Mutating an antibody Fv against a clover polygalacturonase inhibitor-like protein

The binder covers a surface made mostly of loops near the N-terminus of the target, a polygalacturonase inhibitor-like protein from Trifolium medium, of which this sequence may be a single domain. The surface mixes leucines and phenylalanines with several arginines, a glutamate and exposed backbone.

Target: MLAFDMGRLEFSKTLKHLDVSHNRVYGKLPEGVTNLEWLDVSYNRLCGEIPKGGIVQAMGRKSYSHNKCLCGSPLPSCKKYM

Starting Fv: VH: EVQLVESGGGLVQPGGSLRLSCSASGFTFSNYYMHWVRQVPGKGLVWISFTDPGGDLMAYADSVRGRFIISRDNAKNTLYLEMNNLRGEDTAVYYCARDRFPTYDWGQGTLVTVSS VL: DIQLTQSPDSLAVSLGERATINCKSSQSLYDIFYDKNALNWYQQRPGQPPRLLIHWASTRASGVPDRFSGSGFGTDFTLTITSLQAEDVAIYYCQQVLTGYLTFGQGTKLEIK

Predicted complex (target, then binder):
Amino acid sequence: MLAFDMGRLEFSKTLKHLDVSHNRVYGKLPEGVTNLEWLDVSYNRLCGEIPKGGIVQAMGRKSYSHNKCLCGSPLPSCKKYM
Amino acid sequence: EVQLVESGGGLVQPGGSLRLSCSASGFTFSNYYMHWVRQVPGKGLVWISFTDPGGDLMAYADSVRGRFIISRDNAKNTLYLEMNNLRGEDTAVYYCARDRFPTYDWGQGTLVTVSS
Amino acid sequence: DIQLTQSPDSLAVSLGERATINCKSSQSLYDIFYDKNALNWYQQRPGQPPRLLIHWASTRASGVPDRFSGSGFGTDFTLTITSLQAEDVAIYYCQQVLTGYLTFGQGTKLEIK
């Protein structure tokens, strides 16, 4: 439904819970998501390594699932030749 | 039935500020992405900004990033555009638009003139 | 970013004849999820907001006469107006909706010859 580059979005400074699941968001997760308390980016077109840090790393795999090529904890490690 | 009514346009000096409003009716405002699009008189349509239904995600065209702030008040069914550090090239009719992908509903526009 | 270039910038066509306006995108507008091209066409008369004519490259909007038609795929799109009438004098814009960063062509002014 919604398609835009995740890295070019701006977020409210007070935002703690972000649900953009089931859209067509593409690009790479920005480092700023580590400042959130809760995140769901499942069912999008995101790619690249999940940022490390914050409680975002404690999100379950489901929050990152069904994307183009997200990798890194809590998902499987990134591969160089895919 | 769907209505979008922009207001707040007017004459302002370069470097000045102005806040536009877009009052929405005839639909559940809080369910939709909203856009601002402008048109310089005699020229084409140029996208400015959007915000998500919650008002928590924003995107801007490079020409206005850092100077314009999109926001919304879902309790008042109103979309806003705060315009700061205005320049001559910001002179345009400003439209608000409801995103009904793949189509859009448009307001009638409000004229902003930036002139000495 | 996606850029749209229309051609010609202006044209004059006799009443009852055919007008053809082209729109070229810097990137494919094919949306694999919908299996359609994310391109709209608008008509704009002076002092009025844009009026949607075509969406999904070839689907006429409600209330638009069938003398307006759209075609194209990927990067190349065409708006065709047959049996041109006096009320068709306007500026026509293409718009990409593949991304939320909406992009418009520069416009094509249509006049009666």

All structures and binding effects here are computed, and none is measured. Numbering runs sequentially along each chain, without an antibody numbering scheme. Binder residues are marked heavy or light. Each step mutates the reference, meaning the best design so far, and is compared with it.

At the start, heavy CDR-H2 lies against target F4, L9, F11, L15 and L18 and makes backbone hydrogen bonds with target E10 and S12. Light CDR-L3 meets target A3 and F4, while light CDR-L1 faces target R24 and R45.

Step 1 is light Y101F, under which predicted binding is essentially unaffected. The tyrosine, in CDR-L3, rests against target F4. Phenylalanine keeps that contact and also reaches target R8, so the hydroxyl seems dispensable. The starting design remains the reference.

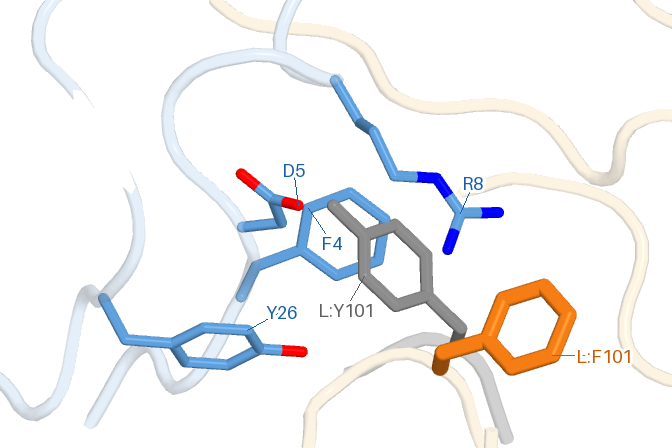
Light Y101F near target F4 and R8, with the old side chain in gray, the new one in orange and target residues in blue. These views use one predicted model apiece and draw its polar contacts as dashes; the text goes by what most predictions agree on, which may be fewer bonds.

Step 2 pairs heavy A59L with heavy F101L, which appears to compromise binding in the model. Heavy A59, in CDR-H2, only grazes target L9, whereas the leucine reaches target R8. In CDR-H3, heavy F101 lies against target R24, and its replacement just brushes that arginine and target M1. Heavy L57 gains target L9, but light Y101 loses target F4. Either mutation could be responsible, and neither is kept.

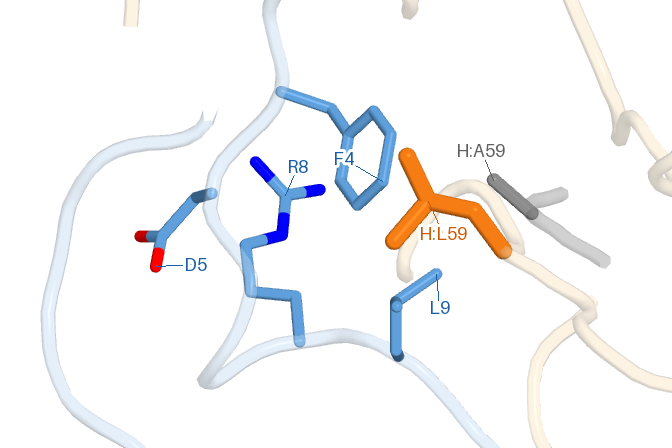
Heavy A59L with target F4, D5, R8 and L9.

In step 3, heavy L57Q with light D31N appears to leave the modelled binder far worse at binding. In the reference, heavy L57 of CDR-H2 sits against target F11 and L18, and light D31 of CDR-L1 forms salt bridges with target R24 and R45. The variant cannot be placed reliably, so its contacts are unknown. It makes a hydrophobic side chain polar and removes a charge, and the two effects cannot be separated here.

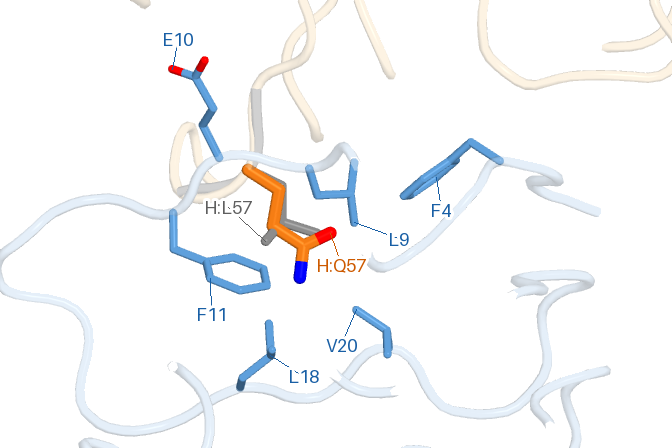
Heavy L57Q, laid onto the reference pose, with target F4, L9, F11 and L18.

Step 4 is heavy D56N, whose affinity is estimated to be close to that of the reference. Both residues hydrogen bond to target S12, backbone to backbone, and touch target L15. Asparagine adds some contact with target S12. The charge at this CDR-H2 position seems to matter little, and the aspartate stays.

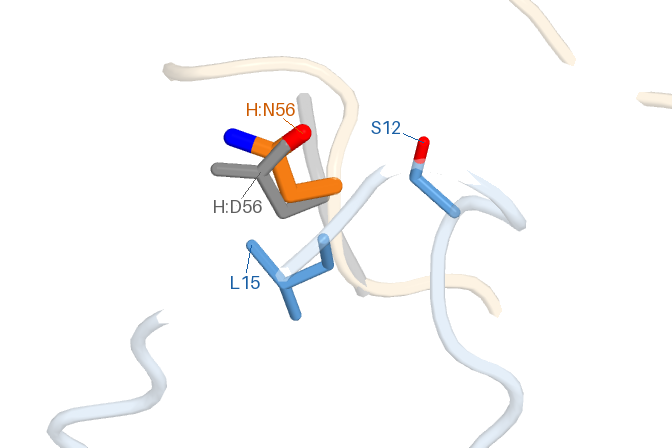
Heavy D56N beside target S12 and L15.

Step 5, heavy L57R: a probable large impairment of predicted binding. The leucine's contact with target F11 and L18 gives way to a complex with no dependable placement. A long, charged side chain is presumably a poor match for that greasy patch, and here no second mutation shares the blame.

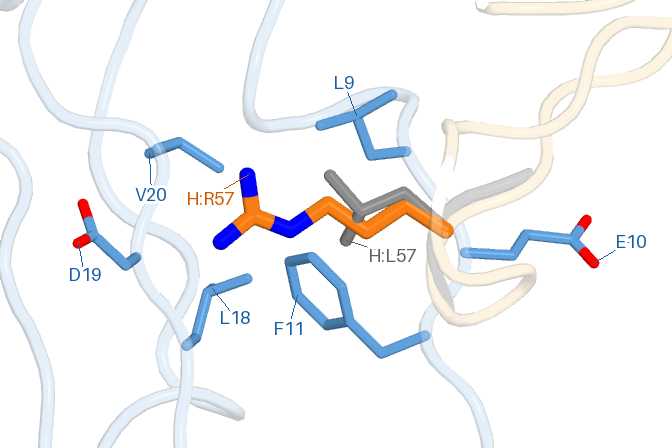
Heavy L57R, laid onto the reference pose, with target L9, F11, L18 and V20.

Step 6 is heavy L57E, and predicted binding goes down sharply. Again the model cannot settle on a binding arrangement. Since both signs of charge fare badly, the likely problem is replacing a hydrocarbon next to target F11 and L18 with a group that needs water. The leucine stays.

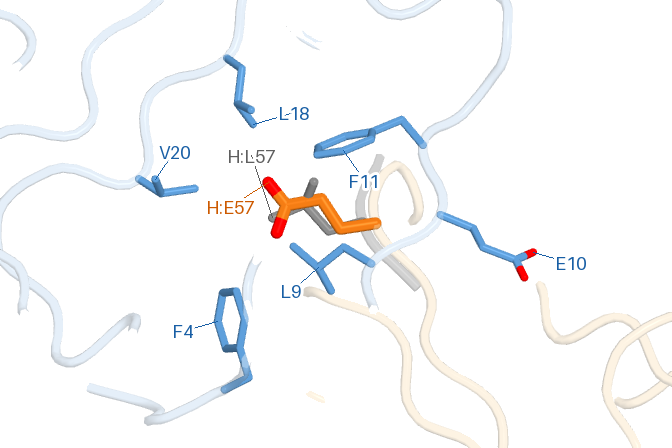
Heavy L57E with target L9, F11, L18 and V20.

Under light F33E, step 7, predicted binding is better. The phenylalanine in CDR-L1 makes only glancing contact with target R45. Glutamate forms salt bridges with target R24 and R45 and lies against target M1 and R24, although heavy F101 loses its contact with target R24. An acid apparently makes better use of these arginines than a loosely engaged ring. This variant becomes the reference.

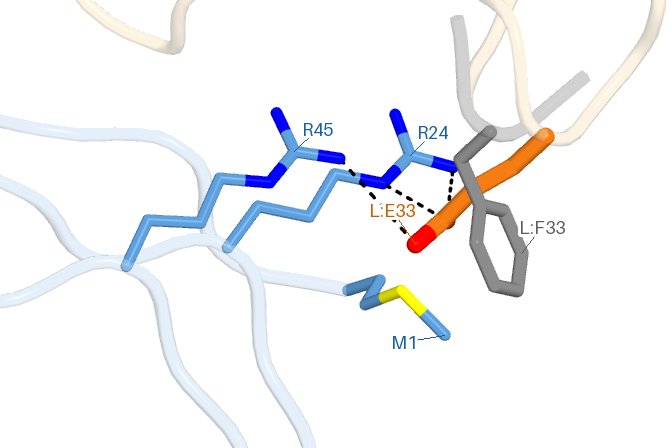
Light F33E with target M1, R24 and R45.

Step 8 combines heavy A59L and light Y34E, which in the model appears to compromise binding severely. Heavy A59 touches target F4 in this reference, while the leucine meets target R8 instead. Light Y34, in CDR-L1, rests against target R24, which the glutamate hardly reaches. Heavy W47 and light Y101 both lose target F4, and heavy F50 loses target L9, despite new contacts from heavy D56 to target S12 and heavy L57 to target L9. Both variants carrying heavy A59L lose contact around target F4, hinting at crowding, but that mutation is never tested alone.

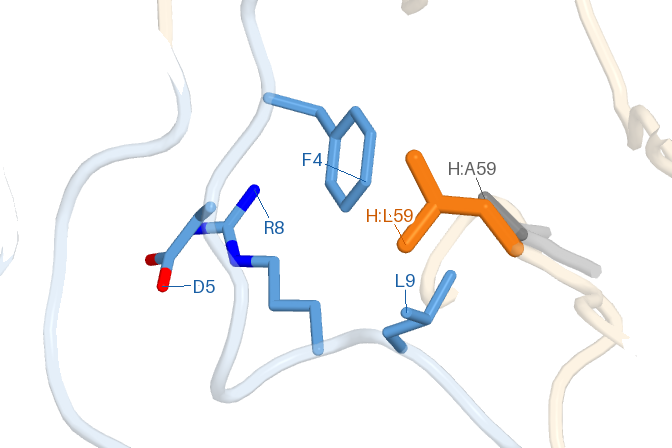
Heavy A59L with target F4, D5, R8 and L9.

In step 9, heavy L57D with light Y34H appears to leave the binder much worse at binding in the model. The reference has heavy L57 against target F11 and light Y34 against target R24, while the variant has no trustworthy placement. This fits the other polar replacements of heavy L57, so it says little about the histidine.

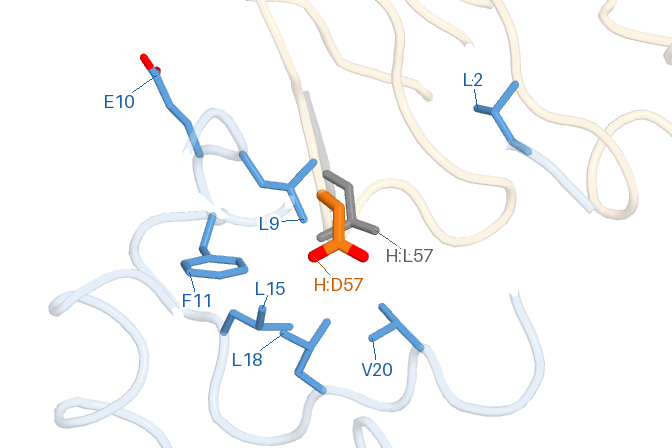
Heavy L57D with target L9, F11, L15 and L18.

Step 10 joins heavy F50L to light D31E, and affinity is estimated to be lower than that of the reference. Heavy F50, in CDR-H2, spans target L2, F4 and L9, but leucine no longer reaches target L9. Light D31 pairs with target R24 in this reference, and the longer glutamate adds target R45. Heavy F101 regains target R24, light Y34 meets target M1, and light L98 makes a backbone hydrogen bond to target R24. The thinner hydrophobic contact may outweigh these gains, though the pair leaves that open.

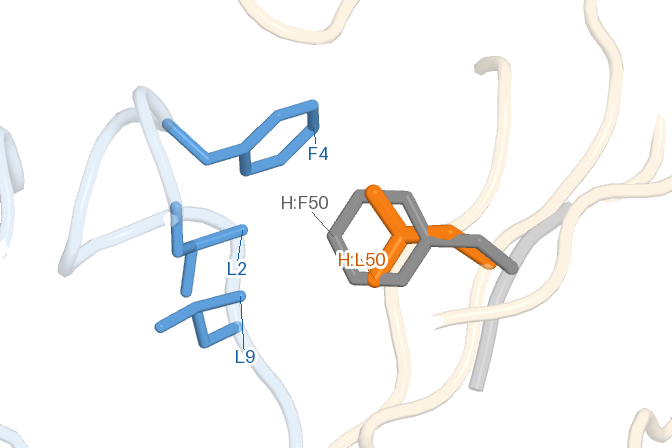
Heavy F50L with target L2, F4 and L9.

Step 11, heavy D56L: a probable impairment of predicted binding. The backbone hydrogen bond to target S12 survives, but the contact with target L15 goes. Since asparagine is tolerated, the lost charge is an unlikely cause. A small polar side chain may simply fit this spot better than leucine.

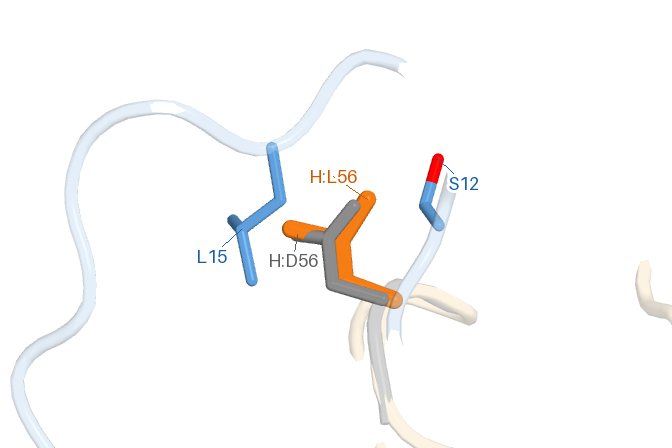
Heavy D56L beside target S12 and L15.

Step 12 is light E33Y, and predicted binding goes down. Tyrosine leans on target R45 but gives up the glutamate's salt bridges and its contact with target M1 and R24. Heavy F101 returns to target R24, evidently without compensating. As with the original phenylalanine, a ring seems a poorer partner for these arginines than an acid.

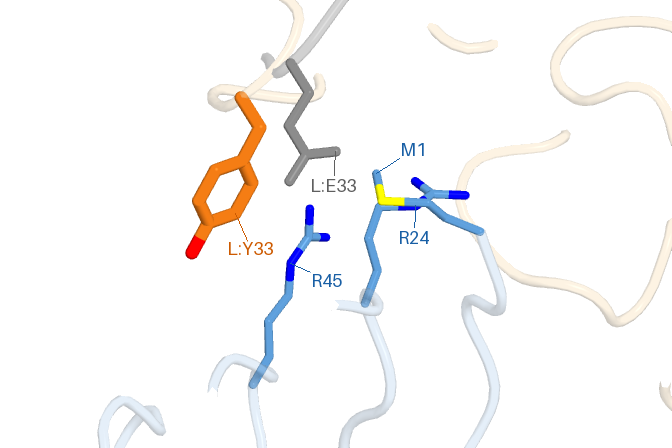
Light E33Y with target M1, R24 and R45.

Under light Y101D, step 13, predicted binding is better. The tyrosine touches target F4 and R8 in this reference. Aspartate still touches target F4 and forms a salt bridge with target R8. Swapping one ring for another in step 1 changes little, so the charge pairing is the likely benefit. The reference now carries light F33E and Y101D.

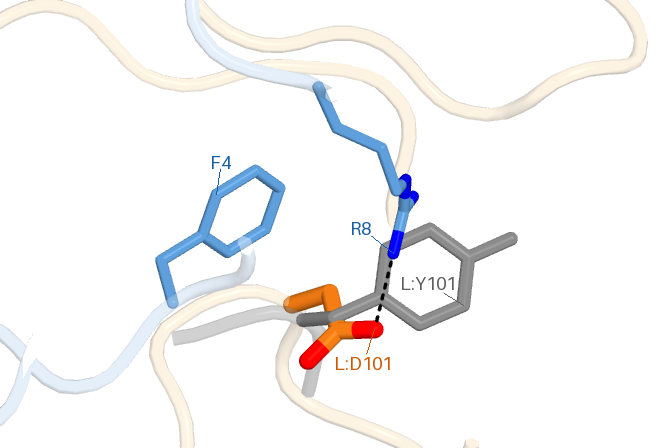
Light Y101D with target F4 and R8.

Step 14 is heavy F50G, which appears to compromise modelled binding severely. The ring's contacts with target L2, F4 and L9 vanish, and glycine makes no lasting contact in their place. Light D101 also loses target F4 and its salt bridge to target R8, and light E33 loses target M1. A hydrogen bond from heavy R65 to the target R8 backbone and a salt bridge from light E33 to target R45 do not make up for it. The ring probably helps seat this whole stretch of the target.

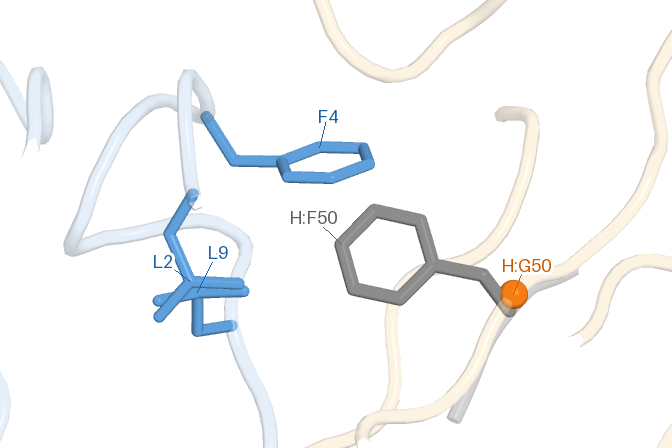
Heavy F50G with target L2, F4 and L9.

In step 15, light E33D appears to leave the modelled binder no better or worse at binding. In this reference the glutamate touches target M1 and pairs with target R24. Aspartate lets go of target M1 but pairs with both target R24 and R45. Charge seems to count for more than length here, and the glutamate stays.

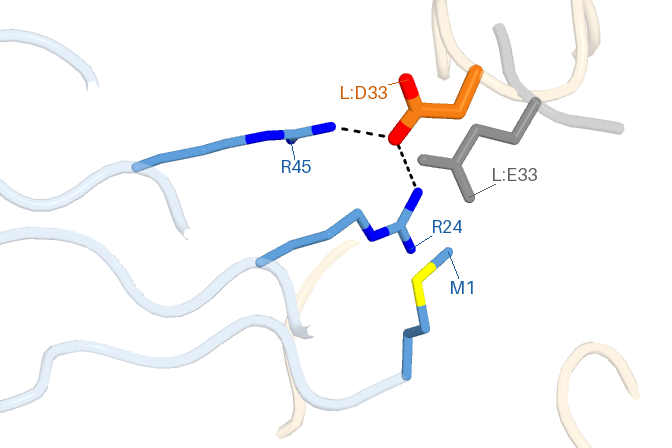
Light E33D with target M1, R24 and R45.

Step 16 combines heavy M58I and light D101Q, with affinity estimated to be far below that of the reference. In CDR-H2, isoleucine keeps the methionine's backbone hydrogen bond to target E10 but loses its contact with target F11. Glutamine still touches target F4, yet offers target R8 a neutral hydrogen bond in place of the salt bridge. Light E33 also loses target M1. Both mutations remove something plausibly useful, so the cost cannot be assigned to either.

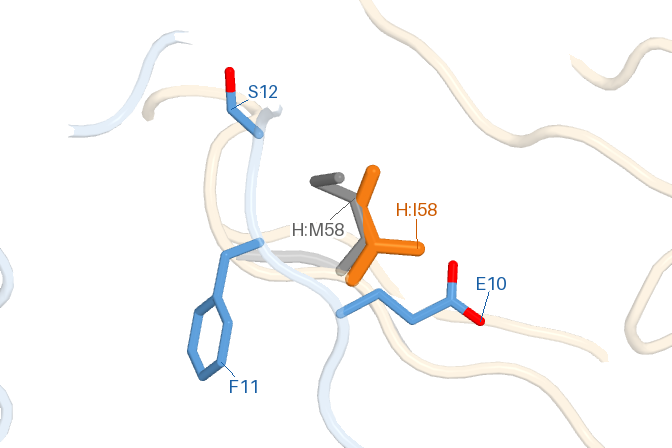
Heavy M58I with target E10, F11 and S12.

Step 17, light T99V with light G100A: a probable improvement in predicted binding. In CDR-L3, valine keeps the threonine's contact with target Y26 and adds target A3. Alanine preserves the glycine's backbone hydrogen bond to target A3 and adds contact with target F4. Light E33 gains a salt bridge to target R45 while losing target M1, and heavy W47 loses target F4. Small nonpolar additions seem to fill this space well, though their separate shares are unknown. Both join the reference.

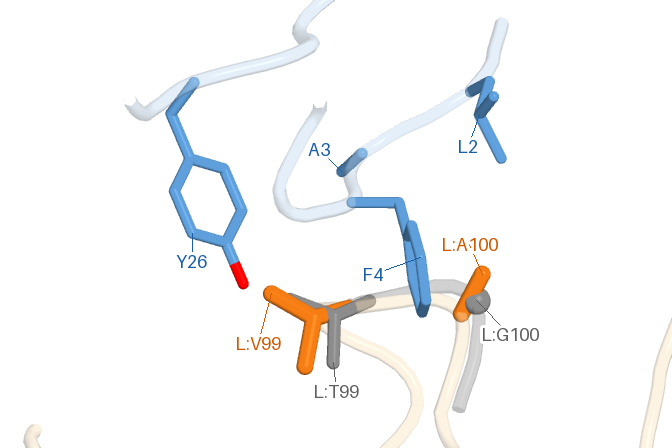
Light T99V and G100A with target L2, A3, F4 and Y26.

Step 18 pairs heavy D56S with light A100I, and predicted binding goes down. Serine keeps the aspartate's backbone bond to target S12 and its contact with target L15. Isoleucine keeps the alanine's contacts with target A3 and F4 and adds target L2. Heavy M58 gains contact with target E10, while light E33 loses its salt bridge to target R45. The contacts at the mutated sites do not explain the drop, and neither mutation is kept.

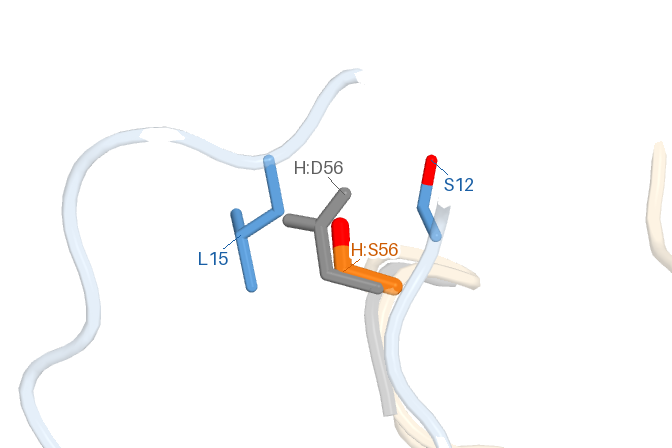
Heavy D56S beside target S12 and L15.

The best design is the step 17 variant, carrying light F33E, T99V, G100A and Y101D with an unchanged heavy chain. It is predicted to bind far better than the start, and its interface is modelled with confidence.

Final Fv: VH: EVQLVESGGGLVQPGGSLRLSCSASGFTFSNYYMHWVRQVPGKGLVWISFTDPGGDLMAYADSVRGRFIISRDNAKNTLYLEMNNLRGEDTAVYYCARDRFPTYDWGQGTLVTVSS VL: DIQLTQSPDSLAVSLGERATINCKSSQSLYDIEYDKNALNWYQQRPGQPPRLLIHWASTRASGVPDRFSGSGFGTDFTLTITSLQAEDVAIYYCQQVLVADLTFGQGTKLEIK

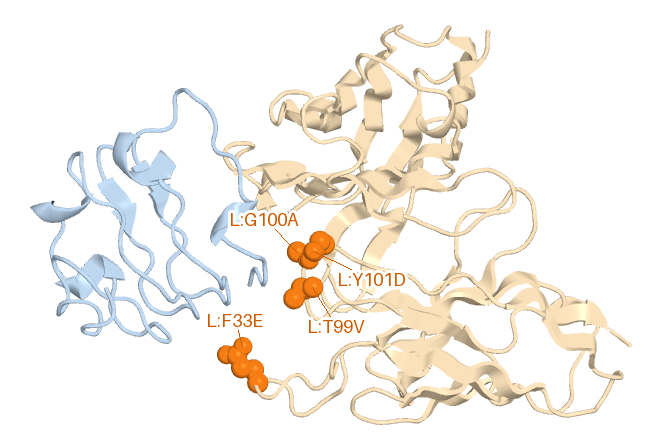
The whole final complex, with the target in pale blue, the binder in pale orange and side chains that differ from the start as orange spheres.

Against this target, the predictions favor a hydrophobic center with acids at its edges. The center wants a large nonpolar side chain at heavy 50, best served here by phenylalanine against target L2, F4 and L9, and leucine at heavy 57 against target F11. Small nonpolar residues at light 99 and 100 suit target A3, F4 and Y26. Backbone hydrogen bonds from heavy 56, heavy 58 and light 100 run to target S12, E10 and A3, and heavy 56 accepts aspartate or asparagine. At the edges, the predictions favor glutamate or aspartate at light 33, alongside light D31, for target R24 and R45, and aspartate at light 101 for target R8. Heavy R65 pairs with target E10.

They argue against charged side chains at heavy 57, removing the side chain at heavy 50, leucine at heavy 56, and aromatic rings in place of the acids at light 33 and 101. More bulk at heavy 59 or light 100, replacing light Y34 and isoleucine at heavy 58 also look unpromising, though those warnings rest only on paired mutations.